# A minibinder against an enterococcal glucose transporter subunit

The target was subunit IIA of the glucose phosphotransferase system (PTS) transporter from Enterococcus.

Target sequence: MFDLFKKKKTEAFFAPVDGQFVPLAEVSDPVFAQKMMGEGFGIQPTASEIYAPIKGTVTTIFQTKHAIGLKSTLGSEVLIHIGLDTVELAGEPFDVHVKEGQTVDEKTLLVTVDFEKVRSAGKEEVVLTLLTNGGESFDSLEKKKVNHSEQLKSIG

Starting binder, 69 residues: QKHPLSGIAYWFLELIYMKLSKEKQKEFVEFVERVLGEGVSANTFLEKLRKWLKENVKKEEVRGVVNLN

Predicted starting complex, target first:
């Protein structure tokens, strides 16, 4: 009875890339590990294709293309940050396949990354998904291999 | 140039800066310059930054960049 009047709004978060799940607290850069930009998670990638981690719209493609901002259908603000210190690579490893305003879901390819260039520049590859305007922690999720578009957690 | 902050941290600071009013931008730059001039570690800088933001800016002003919760 009570539940019929309080419909809980939840939204699913998906792995953006094939790889190994990394709790955000274990990422080496303190901006992310201290959650300055919000809760979230990392994936240490084993593939080059980065997909949207939520259903929503592309809000921002940074000029250096190392990060892409999204807004979910429920209003969560999400940032995908590719690698650590990759802002310094001036967009070279990143081939973006979407544009600002585009509707996306977990099957939508956002960017193809030349991770060999990332490694050659001495940069860590971890792909970060951050909830910049709220969030529950993902740090307790099982550390395992995941496939892109696999549901990791529902938040709400 | 030797400094305690990563490229990510400087990019993050720039994102914050762009969200602030002109008056707060000046105060923010003065804060950043002062604390970096103290020679603190990156972790200490970020702790001081979080405190400054909580005391000086509204959460909605930096929404989408900083989580002040």

The site combined nonpolar target residues (Val31, Phe32, Met36, Met37, Phe62) with histidines (His66, His81) and acids (Asp29, Glu77, Asp85, Glu88). The binder met it with helix 1, helix 3 and loops near both ends of its chain. All structures and outcomes below are computed predictions, plausible but unverified by measurement.

## The helices and the C-terminal loop

With Ile8→Val, Asn43→Phe and Arg50→Ile, binding was expected to fall far below that of the starting design. In helix 1, Ile8 had nestled among target Asp29, Val31, Phe32, His81, Leu84 and Asp85, while Asn43 and Arg50 in helix 3 had hydrogen-bonded to target Gln34. The variant could not be placed reliably, so its contacts were unknown and no single change could be blamed.

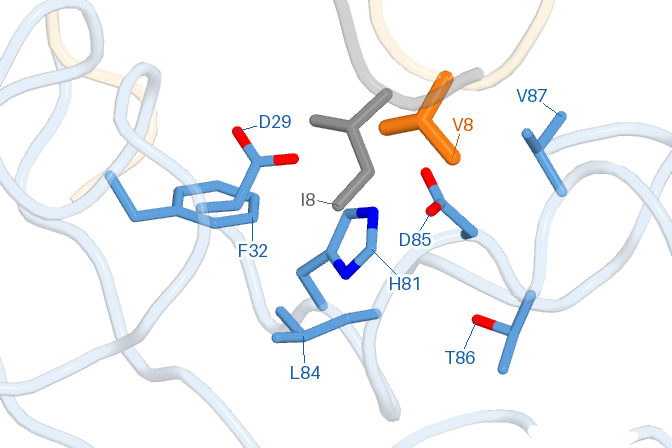
Ile8→Val laid onto the earlier pose, with the old side chain gray, the new one orange and target residues, including Phe32, His81 and Asp85, blue. Throughout, dashed lines are the polar contacts of just the one model drawn; a bond that most other predictions lack is treated as absent in the text.

For Glu47→Gln, Arg50→Met and Arg63→Ala, the interface was predicted to bind worse. Position 47 gave up a marginal contact with target Gln34. Met50 still lay against target Met36 but lacked arginine's hydrogen bond to the Gln34 backbone, and Ala63, in the C-terminal loop, lost a salt bridge to target Glu77. Binder Leu46 and Leu49 also lost some packing, so the cost may have been spread widely.

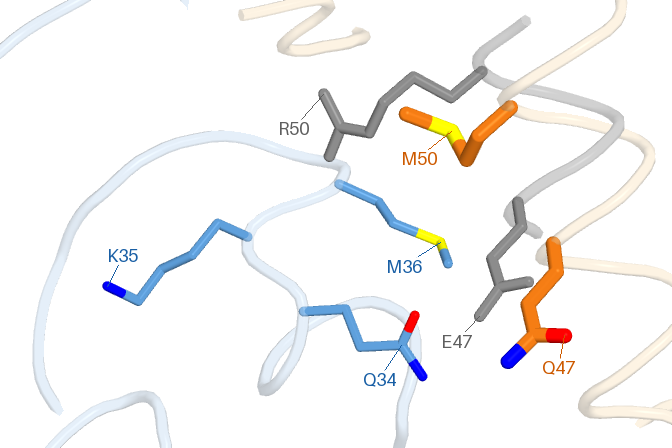
Arg50→Met and Glu47→Gln beside target Gln34, Lys35 and Met36.

Predicted affinity for Asn67→Asp showed no real departure from the starting design. Either loop residue rested on target Gly38 and bonded backbone to backbone with target Met36, an interaction that probably depended little on the side chain.

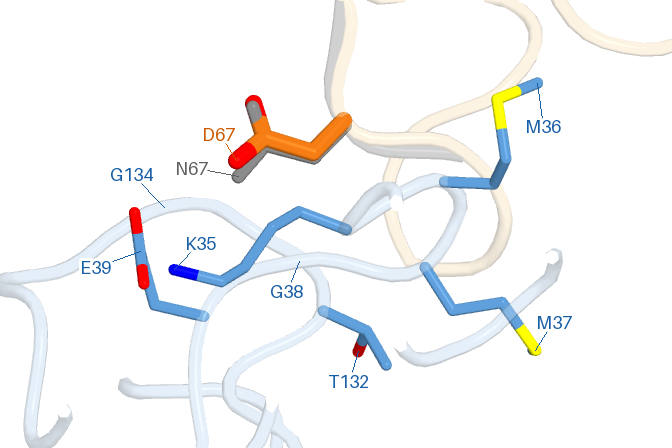
Asn67→Asp near target Met36, Met37 and Gly38.

With Thr44→Glu, binding was expected to stay level. Neither side chain at this helix 3 position made lasting contact with the target, so the added charge had no evident partner. The starting design remained the best so far.

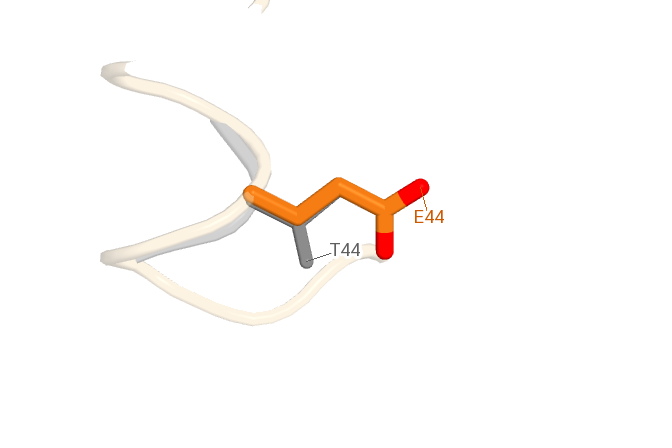
Thr44→Glu, with no target residue near enough to draw.

## Helix 1 and loop position 63

For Gly7→Pro, the interface was predicted to bind better, and the change was carried forward. Glycine had offered a backbone hydrogen bond to target Asp85, whereas the proline ring lay against both Asp85 and Glu88. Proline often suits the first turn of a helix, so a stiffer backbone may have helped alongside the added packing.

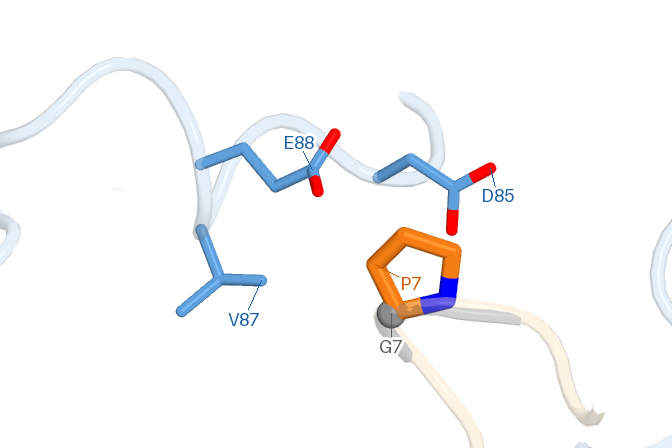
Gly7→Pro beside target Asp85, Val87 and Glu88.

Computed affinity for Ala9→Gly was about that of the best design so far, and alanine stayed. Both residues only grazed target Val31, suggesting that the methyl group added little to the interface.

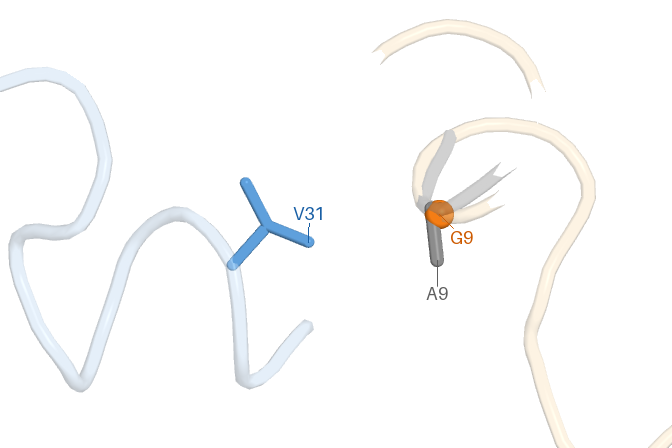
Ala9→Gly near target Val31.

Once Pro7→Asn, Phe12→Leu and Arg63→Gln were combined, binding was expected to drop sharply. Asn7 hydrogen-bonded to target Asp85 and Glu88, and Gln63 replaced the salt bridge to target Glu77 with a hydrogen bond. Leu12 kept phenylalanine's contacts with target Met36 and Met37 but no longer reached Val31. The new polar bonds apparently did not make up for what was removed, though the effects could not be separated.

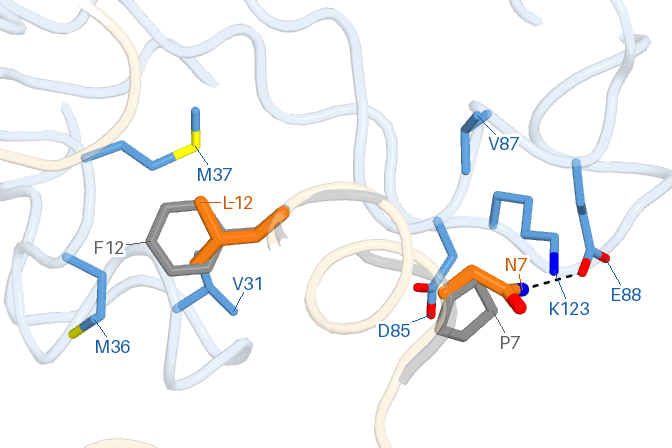
Pro7→Asn and Phe12→Leu with target Val31, Met36, Met37, Asp85 and Glu88.

For Arg63→Lys, the modelled interface bound about as well as before, and arginine stayed. Lysine preserved the contact with target Asn133 but lost both the packing and the salt bridge with Glu77, which suggested that this charge pair was dispensable.

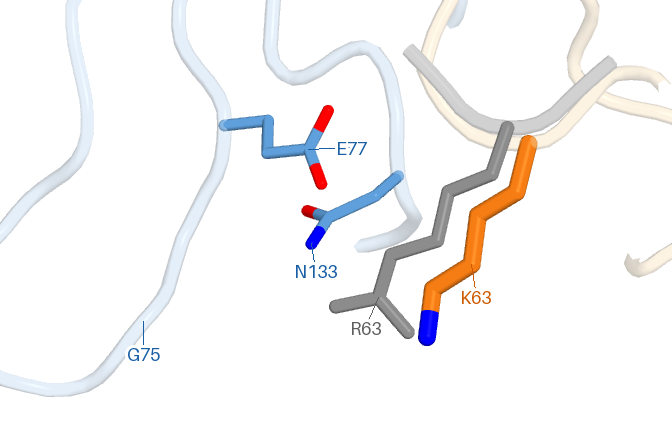
Arg63→Lys near target Gly75, Glu77 and Asn133.

## The faces opposite target Met36 and Asp85

Predicted affinity for Leu46→Ile, Leu49→Glu and Arg50→Leu declined steeply from the best design so far. All the original residues had touched target Met36 from helix 3, with Leu46 also covering Pro30, Val31 and Gln34. No dependable bound arrangement emerged. A carboxylate beside methionine was one plausible liability, as was a β-branched residue within the helix.

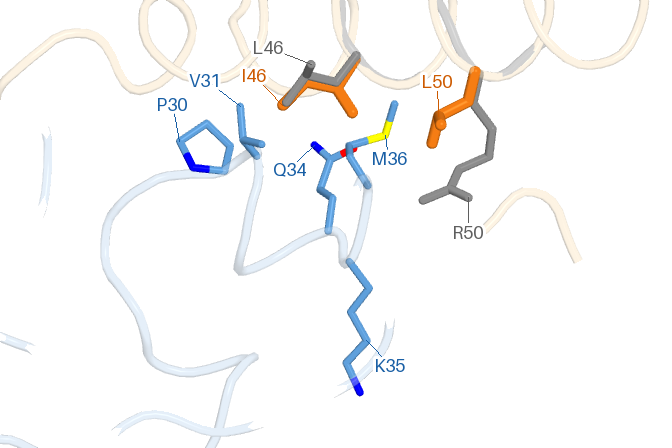
Leu46→Ile and Arg50→Leu laid onto the earlier pose, near target Pro30, Val31, Gln34 and Met36.

With Pro7→Lys, Leu15→Val and Arg63→Tyr, binding was expected to decrease greatly. Lys7 still lay against target Asp85 and Glu88 and made a backbone hydrogen bond to Asp85, but formed no salt bridge. Tyr63 traded the bridge to target Glu77 for a hydrogen bond to Asn133. In helix 1, the shorter Val15 scarcely reached target Phe62, where leucine had packed. Losing that packing or proline's rigidity could have contributed.

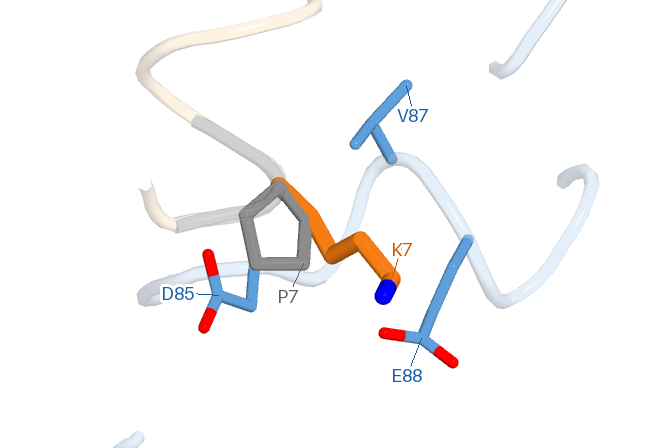
Pro7→Lys beside target Asp85, Val87 and Glu88.

For Ser6→Asp, Ile8→Leu and Gly64→Ala, the interface was predicted to bind far worse. Just before helix 1, Asp6 gave up serine's hydrogen bond to target Asp29 and brought a negative charge close to Asp85. Leu8 touched only target Phe32 and Asp85 and lost its backbone hydrogen bond, while Ala64 preserved glycine's backbone bond to target Thr132. Charge repulsion and a poorer fit at position 8 were both reasonable explanations.

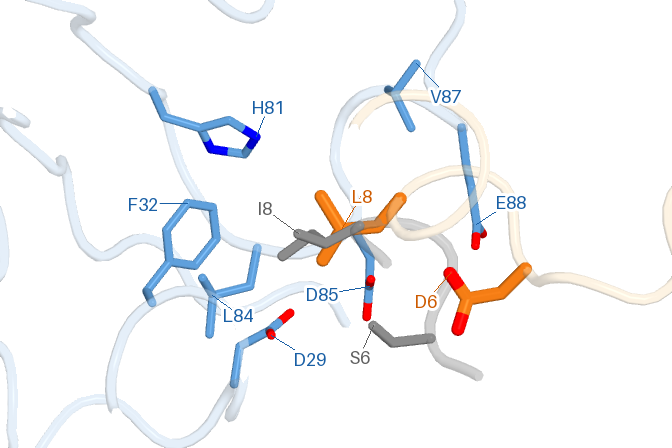
Ile8→Leu and Ser6→Asp among target Asp29, Phe32, His81 and Asp85.

Computed affinity for Leu46→Phe, Leu49→Lys and Asn69→Asp showed a large decline. The leucines had covered target Met36, whereas the terminal Asn69 had no persistent partner. The variant's placement was too uncertain to read contacts from, but extra bulk and charge may have disrupted the nonpolar face of helix 3.

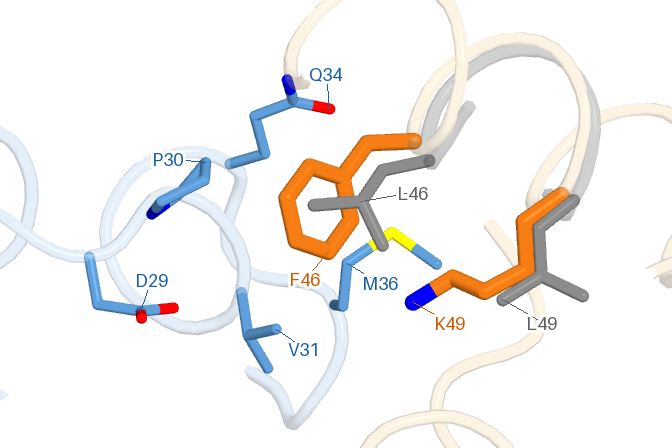
Leu46→Phe and Leu49→Lys laid onto the earlier pose, near target Pro30, Val31 and Met36.

With Phe12→Val, Asn43→Trp and Val65→Tyr, binding was expected to decrease. Trp43 spread over target Pro30, Ala33 and Gln34, keeping the backbone hydrogen bond to Gln34 but not the side-chain one, and loop residue Tyr65 reached target Phe62. However, Val12 lost target Val31 and Met36, and binder Leu46 also left Met36. The new contacts seemed a poor exchange for that coverage. The best design so far still carried only Gly7→Pro.

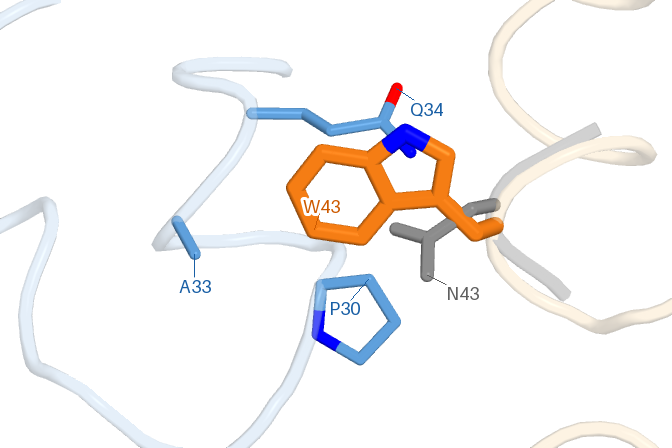
Asn43→Trp beside target Pro30, Ala33 and Gln34.

## Contacts around target Asp85, Gln34 and Asn133

For Ile8→Thr, Arg50→Lys and Arg63→Lys, the interface was predicted to bind better, and all three changes were carried forward. Thr8 gave up packing with target Val31, His81 and Leu84 but stayed against Asp29 and Phe32. It kept its backbone bond to target Asp85 and added hydrogen bonds to that residue's side chain and backbone. Threonine is β-branched like isoleucine, with a hydroxyl that can pair with an acidic neighbour. Lys50 retained target Met36 without the bond to Gln34, and Lys63 retained target Asn133 without Glu77.

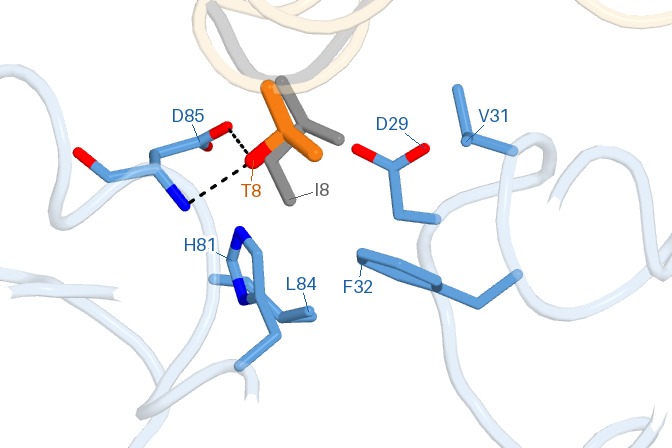
Ile8→Thr among target Asp29, Phe32, His81 and Asp85.

Predicted affinity for the reversal Lys50→Arg matched the best design so far, and lysine stayed. Arginine restored the hydrogen bond to the backbone of target Gln34, apparently to little effect, and both side chains lay along Met36.

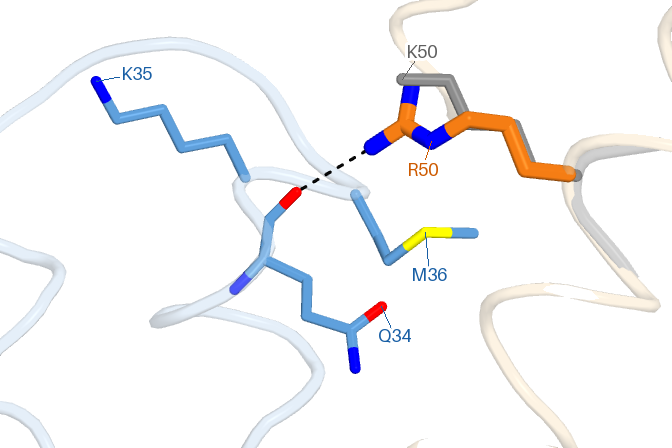
Lys50→Arg beside target Gln34, Lys35 and Met36.

With Lys63→Arg, binding was expected to remain about level, and lysine again stayed. Either residue leaned on target Asn133, and the salt bridge to Glu77 did not return. Since neither reversal mattered much, Thr8 was the likeliest source of the earlier gain.

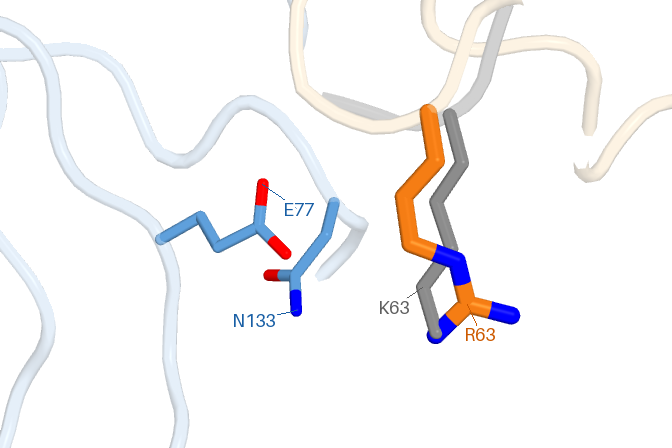
Lys63→Arg near target Glu77 and Asn133.

For Val65→Ile, the modelled interface bound much the same, and valine was kept. Both loop residues merely brushed target Met36, Met37 and Thr132, so the extra carbon found no new packing.

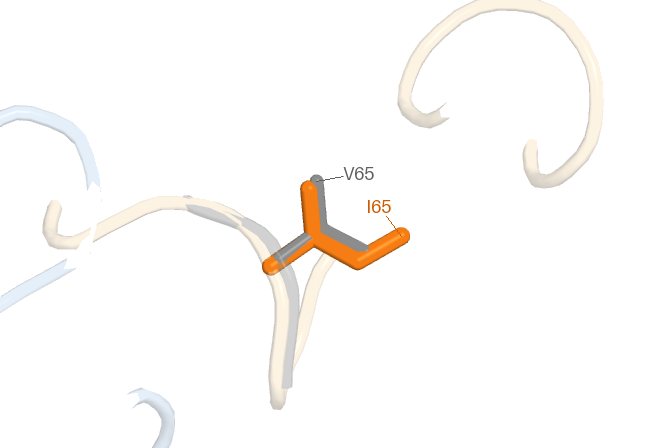
Val65→Ile, with no target residue near enough to draw.

## The whole interface

The best design overall carried Gly7→Pro, Ile8→Thr, Arg50→Lys and Arg63→Lys. It was predicted to bind far better than the start, with a confidently modelled interface.

Final binder: QKHPLSPTAYWFLELIYMKLSKEKQKEFVEFVERVLGEGVSANTFLEKLKKWLKENVKKEEVKGVVNLN

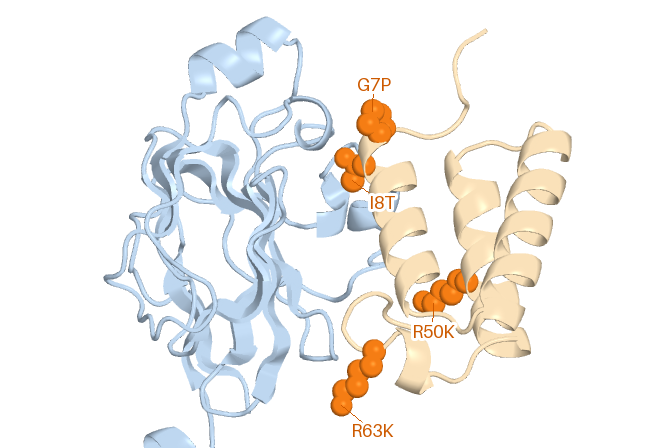
The final complex, with the target pale blue, the binder pale orange and side chains that differ from the start as orange spheres.

The predictions favored a helix 1 entrance matched to the target's acids: Ser6 bonding to Asp29, a rigid Pro7 against Asp85 and Glu88, and Thr8 offering its hydroxyl to Asp85. Beyond it they favored large nonpolar side chains, with Phe12 over target Val31, Met36 and Met37, and Leu15 on Phe62. Binder Trp11 lay among target Met37, Phe62, His66, Ala67, His81 and Val87, though its importance was never tested. On helix 3, the favored arrangement had Asn43 bonding to target Gln34, and Leu46 and Leu49 covering Met36.

Lysine and arginine served about equally at binder positions 50 and 63, and positions 9, 44, 65 and 67 tolerated the single changes tried. The features to avoid, inferred only from combined changes, were an acid at position 6, smaller side chains at 12 and 15, altered shape at 46 and charge at 49.